# Side-chain swaps in a nanobody against a DUF2442 protein

One aspartate, on a loop of a DUF2442 domain-containing protein from Bacillota, met all three complementarity-determining regions (CDRs) of the nanobody examined here. Nothing was tested at the bench: the structures and all effects on binding were computed.

Target sequence: MQDYFPVVVQVIPLDNYHVQVFFDNGKIVEYDASSLLQGEVFKPLQDIQVFKDTCTVLNDTLAWDISGDRSLSECIDLDPFMLYELESINHLIA

Starting nanobody (VHH): AVQLQASGGGFVQPGGSLRLSCAASGFTSTSPVMGWFRQAPGKEREFVSYISYSGDRTYYEDSVKGRFTISRDNSKNTVYLQMNSLRAEDTATYYCAASQFHTYHEGAYDYWGQGTQVTVSS

The two are predicted to dock like this:
Amino acid sequence: MQDYFPVVVQVIPLDNYHVQVFFDNGKIVEYDASSLLQGEVFKPLQDIQVFKDTCTVLNDTLAWDISGDRSLSECIDLDPFMLYELESINHLIA
Amino acid sequence: AVQLQASGGGFVQPGGSLRLSCAASGFTSTSPVMGWFRQAPGKEREFVSYISYSGDRTYYEDSVKGRFTISRDNSKNTVYLQMNSLRAEDTATYYCAASQFHTYHEGAYDYWGQGTQVTVSS
Repeated sequence: MQDYFPVVVQVIPLDNYHVQVFFDNGKIVEYDASSLLQGEVFKPLQDIQVFKDTCTVLNDTLAWDISGDRSLSECIDLDPFMLYELESINHLIA
Repeated sequence: AVQLQASGGGFVQPGGSLRLSCAASGFTSTSPVMGWFRQAPGKEREFVSYISYSGDRTYYEDSVKGRFTISRDNSKNTVYLQMNSLRAEDTATYYCAASQFHTYHEGAYDYWGQGTQVTVSS
């Protein structure tokens, strides 16, 4: 928890319930959200179209804006340090 | 295995203070969001507060705002809840929990402690 605070600038949801996550320092990771969808609060995301349509960057991190109002108190966003610990996929992007 | 150990509960008079602790173990490469929930007898469990991994974001249920302060010490893997100006309605079992998400929704918390009892009575 030193000099760098992870900031997500772009997310790309994929058809396999993975999300490619792009940080402002150039690191790219792939987050597997499939196990997350077992929770009751994430049940709407089991529809792949909803998963992809609501996936966004909010509060500088990966989020799903299911309500559509982008409210901090109503949105669910991932802690970016957990995302940043994932292994980089930069070498796989052409 | 992830374990969350809540402590610091007790008996206190109205207007008094208590400090709860939640020691986490078993997290090796995970950076958890930590939350406090409470459940009074005969009531549903309700959200109290959460704190982000870095501590830069905190959130409080309206009835505890200004009275409770959540904090954490990541060198000790411990989160705290400082409870001031306690009222009888704060009487409950207090549970700490861990999540990947900044949220008040208890269903997003994957790991739970056993709880610690707080009793506020004159």

Residues are numbered sequentially along each chain, without an antibody numbering scheme. The aspartate was target D79, contacted by binder V33 in CDR1, Y53 in CDR2, and Q100 and H102 in CDR3. Beside it ran the target strand I76 to L78, which formed a hydrophobic patch with the helical residues L36, V41 and F42. Each variant was built on and compared with the baseline, the best design up to that point. All swaps were in the binder.

## G107E

G107E was predicted to be beneficial. The CDR3 glycine had only grazed target V41, whereas glutamate rested against it and hydrogen-bonded to its backbone. This new attachment apparently outweighed the loss of a hydrogen bond between binder Y104 and target E74. The variant became the baseline.

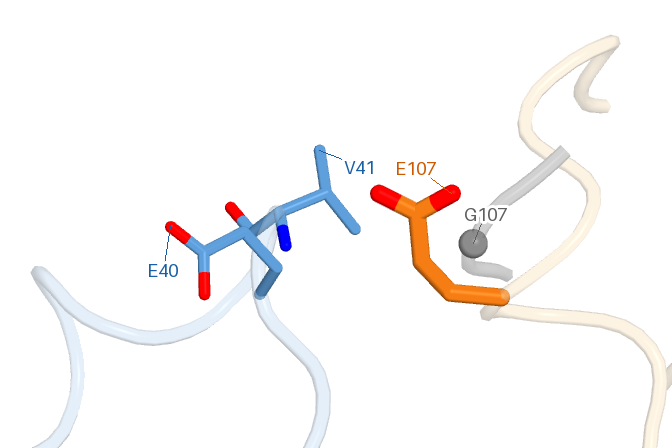
G107E beside target E40 and V41, with the old side chain in gray, the new one in orange and target residues in blue. Only one of the repeated predictions is pictured each time, with dashes for its possible hydrogen bonds; some don't hold up in repeat predictions, and the text doesn't count them.

## P32R+R57L+F101R

Together, P32R+R57L+F101R were computed to be strongly unfavorable and were dropped. In the baseline, P32 touched target D79 and M82, R57 formed a salt bridge with target D77, and F101 sat among target L36, F42, I76 and L78. The variant could not be placed reliably on the target. Burying a charge in the hydrophobic patch was a plausible cause, although the other swaps may have contributed.

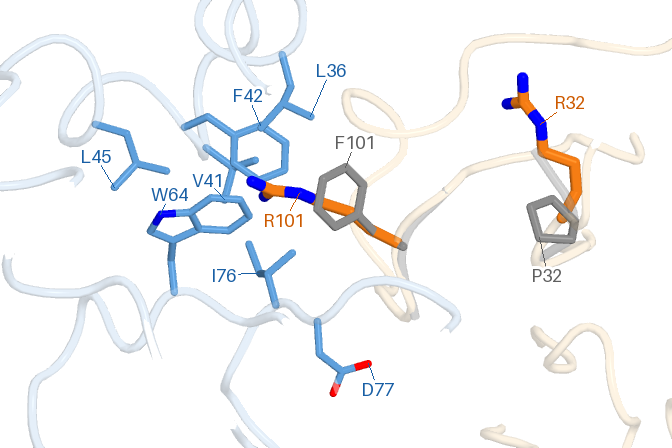
F101R and P32R laid onto the baseline pose, with target residues including L36, F42 and I76.

## P32R+V33Y+D56T

The variant P32R+V33Y+D56T was predicted to be highly deleterious, so the baseline stood. P32 and V33 had both lain against target D79, and D56 against target F5. No dependable model of the new complex emerged. Two bulky side chains in CDR1 may have crowded a space that compact ones had fitted.

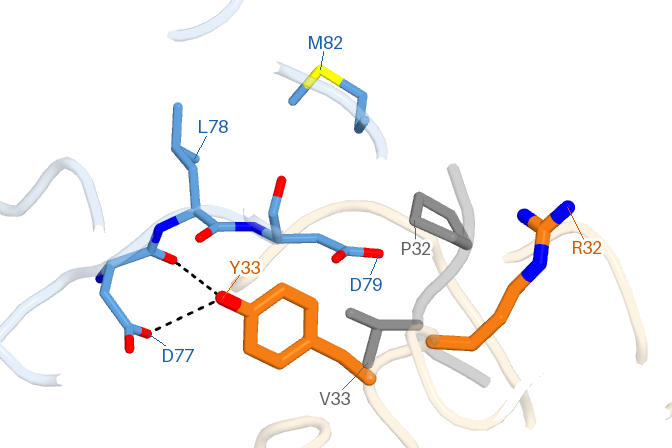
V33Y and P32R near target D77, L78, D79 and M82.

## S31A+H105Y+E107D

The combination S31A+H105Y+E107D was computed to be favorable. Binder position 31 had no stable contact before or after. In CDR3, H105 had touched target V41, and the larger tyrosine ring also reached target I76. D107 contacted target E40 as well as V41 and hydrogen-bonded to both backbones. The two CDR3 swaps were the likelier contributors, though neither was isolated. All three were carried forward.

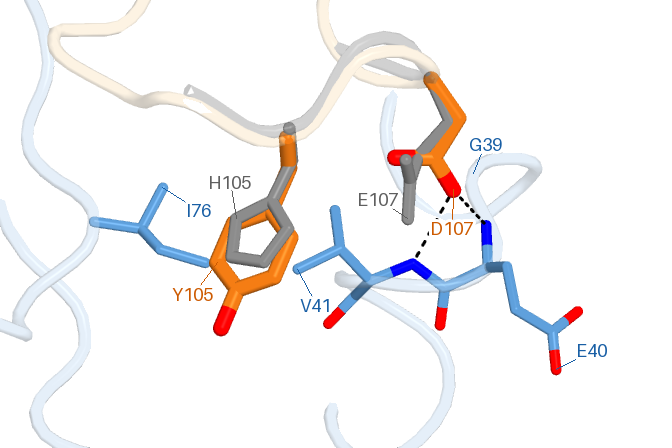
E107D and H105Y with target G39, E40, V41 and I76.

## P32V+V33K

P32V+V33K was predicted to be severely deleterious and was set aside. The swaps replaced both CDR1 residues that rested on target D79, and the resulting pose was too uncertain to interpret. A lysine near an aspartate might seem attractive, but its length, or the loss of proline's backbone constraint, may have disturbed the fit.

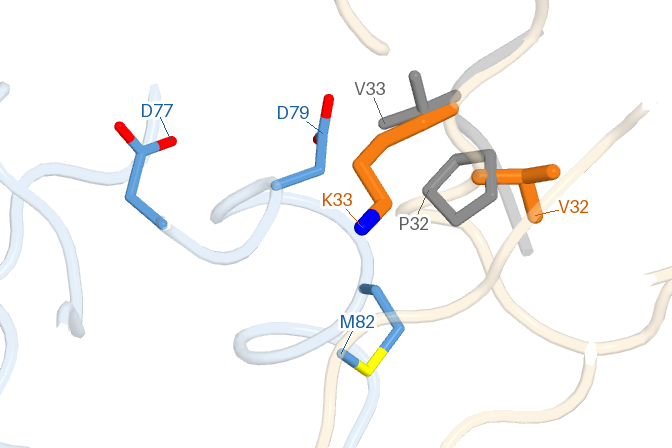
V33K and P32V superimposed on the baseline pose, near target D77, D79 and M82.

## Y53R+F101W+D107G

The effect of Y53R+F101W+D107G was computed to be very unfavorable, and the baseline was retained. Y53 had leaned on target F81, F101 had occupied the hydrophobic patch, and D107 had bonded to the backbone of target E40 and V41. Without a trustworthy pose, the cause remained open. Tryptophan may have been too large for the patch, and glycine had no side chain to accept hydrogen bonds.

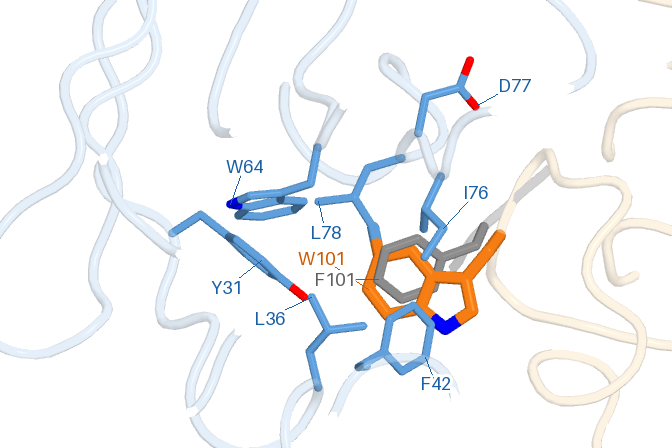
F101W among target residues including Y31, L36, F42, I76 and L78.

## Y53F+S54F+D56F

In CDR2, Y53F+S54F+D56F was predicted to be strongly deleterious and was not kept. F53 preserved the backbone hydrogen bond to target D79 and the contact with target F81, and F56 still met target F5. F54 added target F5 and P6 to the serine's contact with F81, which binder S29 now touched too. These contacts did not explain the result, a reminder that a more extensive interface need not be a better one.

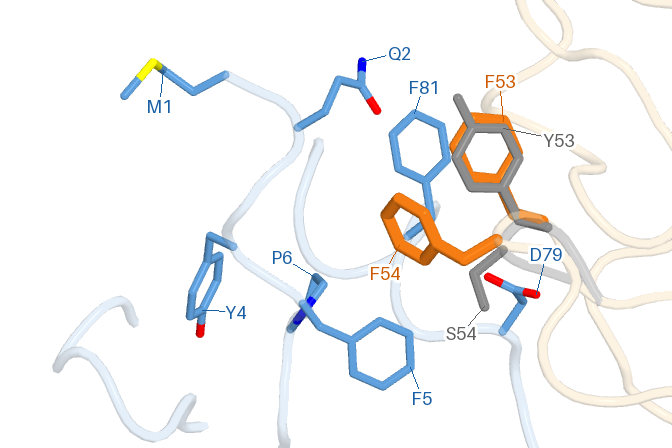
S54F and Y53F with target residues including F5, P6, D79 and F81.

## D107E+A108L

The pair D107E+A108L was predicted to be beneficial. E107 kept the hydrogen bonds to the backbone of target E40 and V41 and extended to target G39. A108 had touched only target F42, while leucine also covered V41 and I76. Nearby, binder Y105 gained contacts with target I66 and E74, including a hydrogen bond to the latter. Fuller coverage of the hydrophobic patch probably helped, but the swaps were not tested separately. Both entered the baseline.

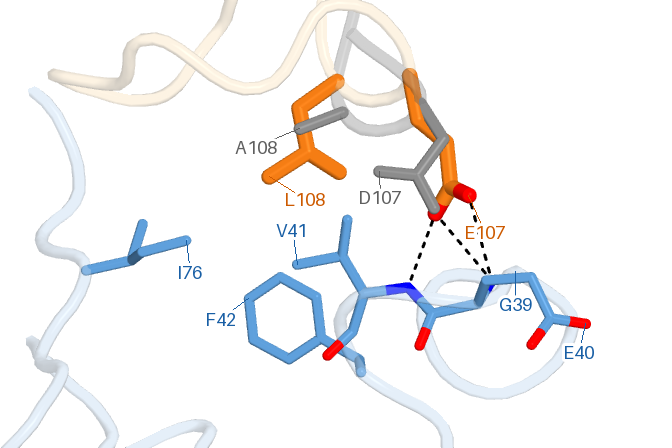
D107E and A108L against target G39, E40, V41, F42 and I76.

## S29M+Q100L

S29M+Q100L was computed to be highly unfavorable and was discarded. S29 had scarcely reached target M82, whereas methionine lay across target F81, M82 and E85. L100 retained the glutamine's contacts with target L78 and M82 and its backbone pairing with target D79, but lost the hydrogen bond to target Y31. Binder Y105 also lost target I66 and E74. Leaving the target tyrosine without its polar partner may have cost more than the added packing returned.

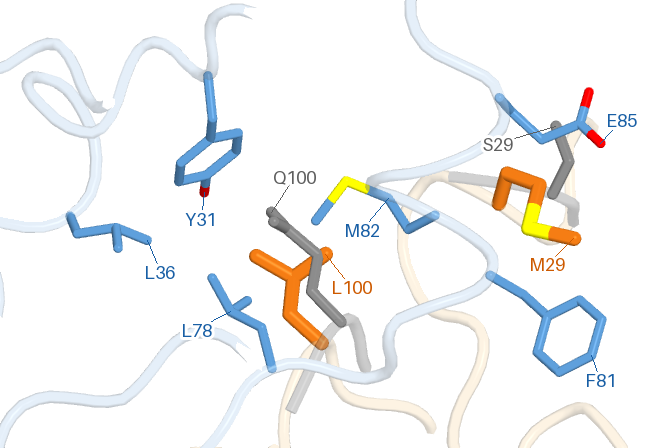
Q100L and S29M with target residues including Y31, L78, F81, M82 and E85.

## D56E+E107Q

The swaps D56E+E107Q were predicted to be deleterious, leaving the baseline unchanged. E56 touched target F5 as aspartate had. Q107, however, lost the hydrogen bonds to the backbone of target E40 and V41 and only brushed V41, while binder Y105 lost target I66 and E74. This suggested that a carboxylate, generally a stronger acceptor for backbone NH groups than an amide, suited position 107, although D56E could not be cleared.

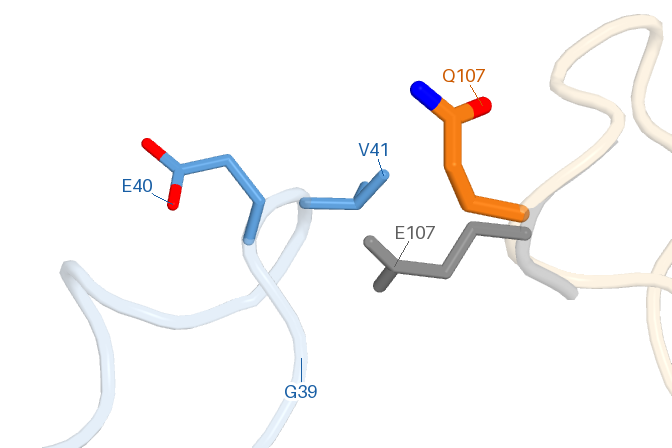
E107Q beside target G39, E40 and V41.

## S54K

On its own, S54K was predicted to be neutral and was not adopted. Lysine kept the serine's contact with target F81 and added one with target F5, presumably through its aliphatic stem. This CDR2 position thus accepted a long side chain without evident gain.

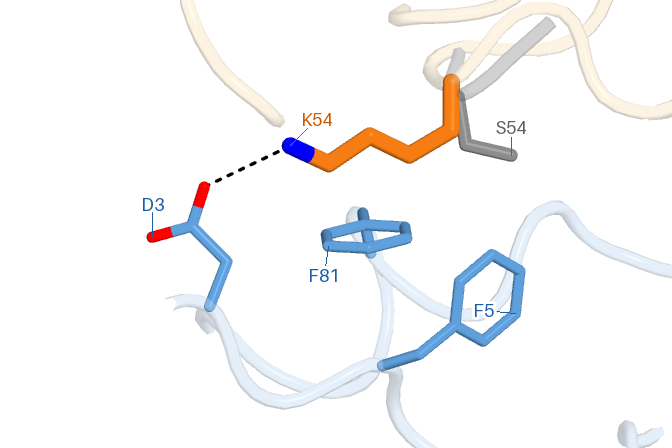
S54K near target D3, F5 and F81.

## F101L+Y104K+E107D

F101L+Y104K+E107D was computed to be strongly unfavorable, and the baseline held. L101 touched the same hydrophobic target residues as phenylalanine, though it may have filled the space less well. K104 formed a salt bridge with target E74, which Y104 had hardly reached, but binder Y105 lost both that residue and target I66. D107 kept only a hydrogen bond to the backbone of target E40. Since aspartate had served at 107 in an earlier baseline, the other swaps were the stronger suspects.

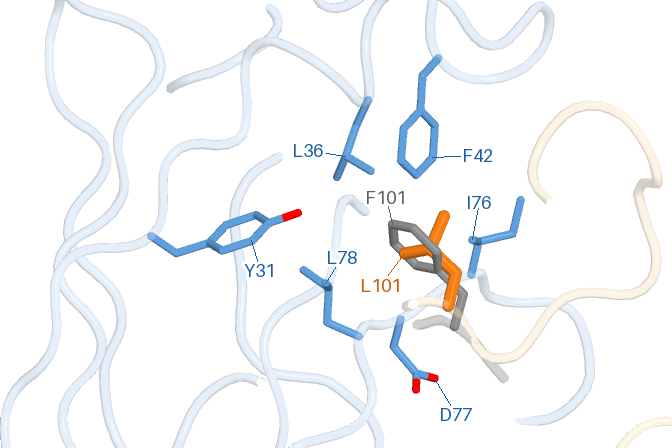
F101L among target residues including L36, F42, I76 and L78.

## S54D+H102T+T103F

The set S54D+H102T+T103F was predicted to be severely deleterious and went no further. H102 had paired its backbone with that of target D77 and hydrogen-bonded to both D77 and D79. S54 had rested on target F81, and T103 had skimmed target I76. The variant gave no reliable complex. Threonine may have been too short to span the two aspartates, but its effect could not be separated from the others.

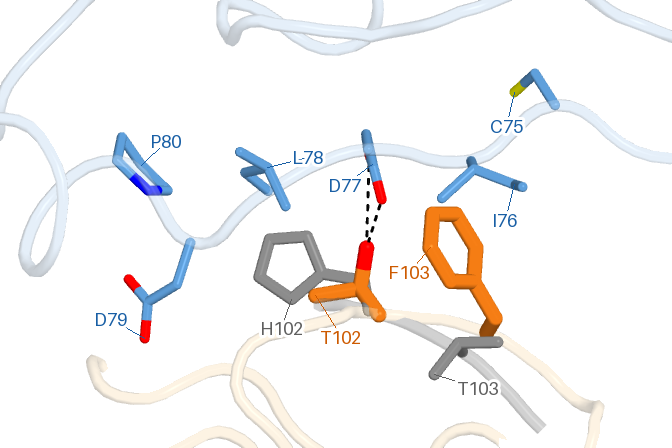
H102T and T103F along the target segment from C75 to P80.

## Y105G+E107Y

Y105G+E107Y was computed to be very unfavorable and was rejected. Y105 had contacted target V41, I66, E74 and I76, and E107 had engaged target G39 to V41. The variant's placement was uncertain. Removing the ring at one position and the carboxylate at the other probably deprived this part of CDR3 of both packing and hydrogen bonds.

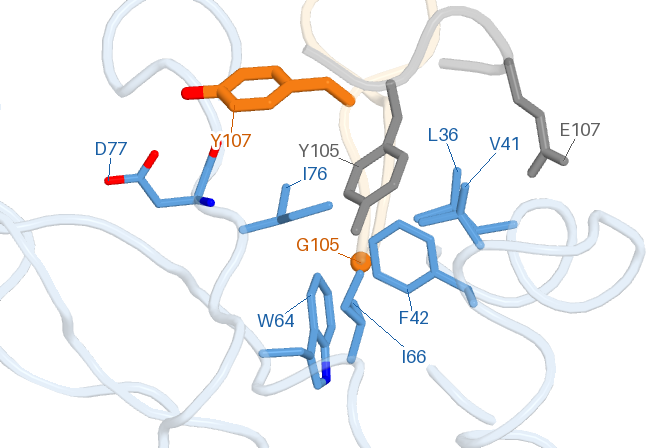
E107Y and Y105G overlaid on the baseline pose, with target residues including V41, F42, I66 and I76.

## H102R

The single swap H102R was predicted to be deleterious, so histidine stayed. Arginine kept the backbone pairing with target D77 and formed a salt bridge to it, but no longer hydrogen-bonded to target D79. Binder R57 lost its own salt bridge to D77, and Y105 lost its contact with target I66 and hydrogen bond to target E74. The new ion pair appeared merely to displace an existing one.

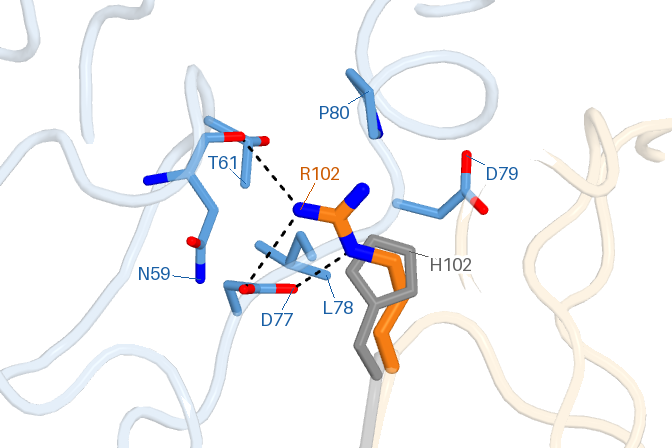
H102R with target residues including N59, D77 and D79.

## D56S

The effect of D56S was predicted to be neutral, and the baseline kept its aspartate. Serine gave up the contact with target F5 and found no consistent replacement, while binder Y105 lost its packing against target E74. Neither contact seemed to contribute much.

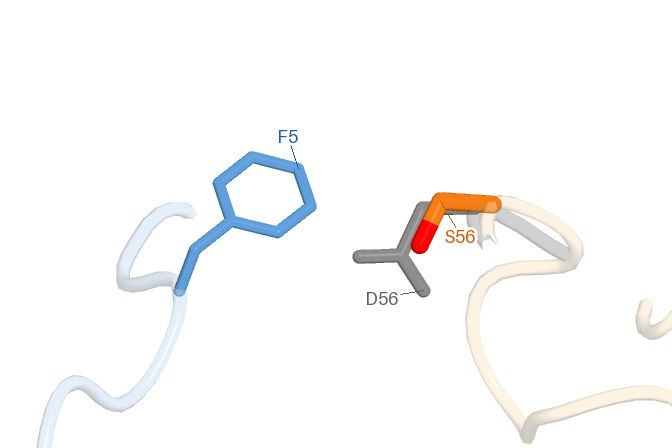
D56S next to target F5.

## Q100I

Q100I was computed to be strongly unfavorable and was not retained. Isoleucine preserved the backbone pairing with target D79 and the contact with target M82, but lost target L78 and the hydrogen bond to target Y31. Binder Y105 again lost target I66 and E74. Both aliphatic replacements at position 100 had removed the bond to Y31, and this isolated swap supported the inference that glutamine's polar tip mattered.

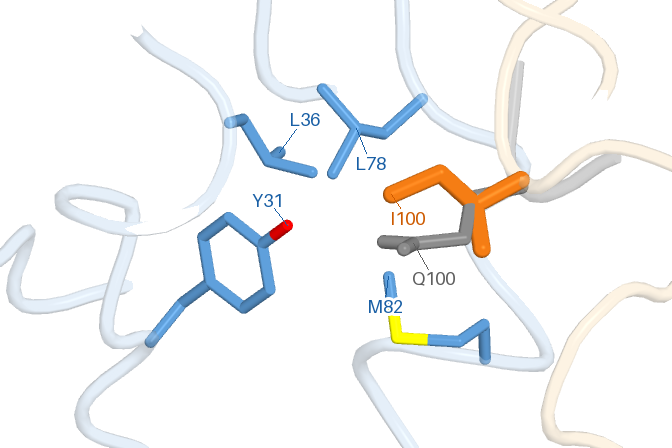
Q100I with target Y31, L36, L78 and M82.

## P32Y

P32Y was predicted to be neutral, and proline remained. Tyrosine made no lasting contact in place of those with target D79 and M82, and binder Y105 lost its packing against target E74. Proline therefore seemed dispensable. The earlier variants altered at this position may have suffered from their accompanying swaps, or from arginine and valine in particular.

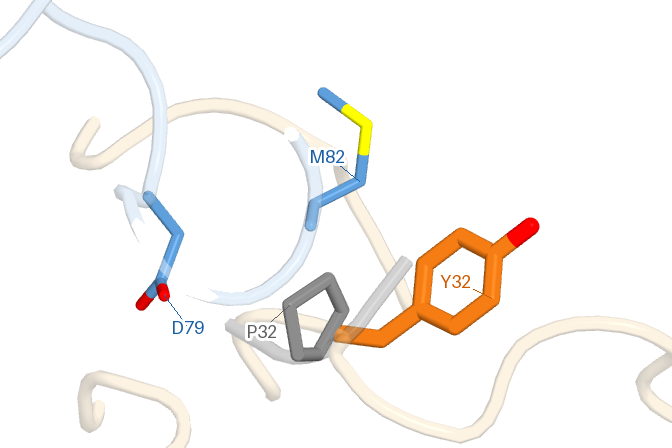
P32Y near target D79 and M82.

## The resulting design: S31A+H105Y+G107E+A108L

The best design was the baseline established by D107E+A108L. Its four net swaps were together computed to be strongly favorable relative to the start, and its interface was modelled with confidence.

Final sequence: AVQLQASGGGFVQPGGSLRLSCAASGFTSTAPVMGWFRQAPGKEREFVSYISYSGDRTYYEDSVKGRFTISRDNSKNTVYLQMNSLRAEDTATYYCAASQFHTYYEELYDYWGQGTQVTVSS

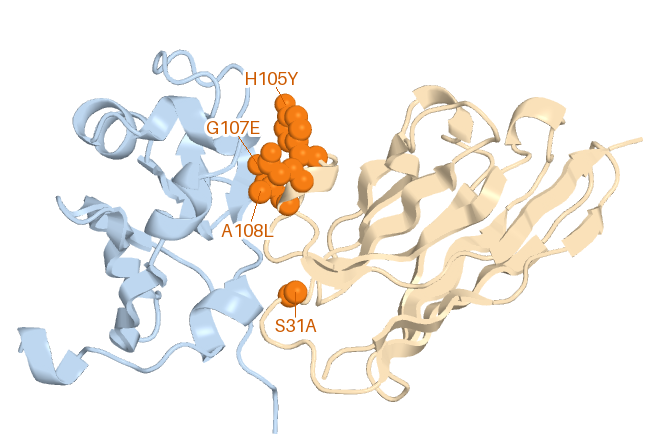
The whole final complex, with the target in pale blue, the binder in pale orange and side chains that differ from the start as orange spheres.

## What the predictions favored

The predictions favored an interface carried by CDR3. Its polar side used glutamine at 100 to hydrogen-bond to target Y31 and histidine at 102 to span target D77 and D79, with binder R57 supplying a salt bridge from CDR2. Its hydrophobic side used phenylalanine at 101, tyrosine at 105 and leucine at 108 to cover the patch around target V41, F42 and I76, although the evidence for these three came from combined swaps. An acidic side chain at 107 suited the backbone of target E40 and V41.

Binder positions 32, 54 and 56 each tolerated a single swap without predicted gain. The clearest things to avoid were an aliphatic residue at 100 and arginine at 102. Combined swaps also argued, less directly, against replacing F101, enlarging V33, removing the ring at 105 or the carboxylate at 107, and loading CDR2 with phenylalanines.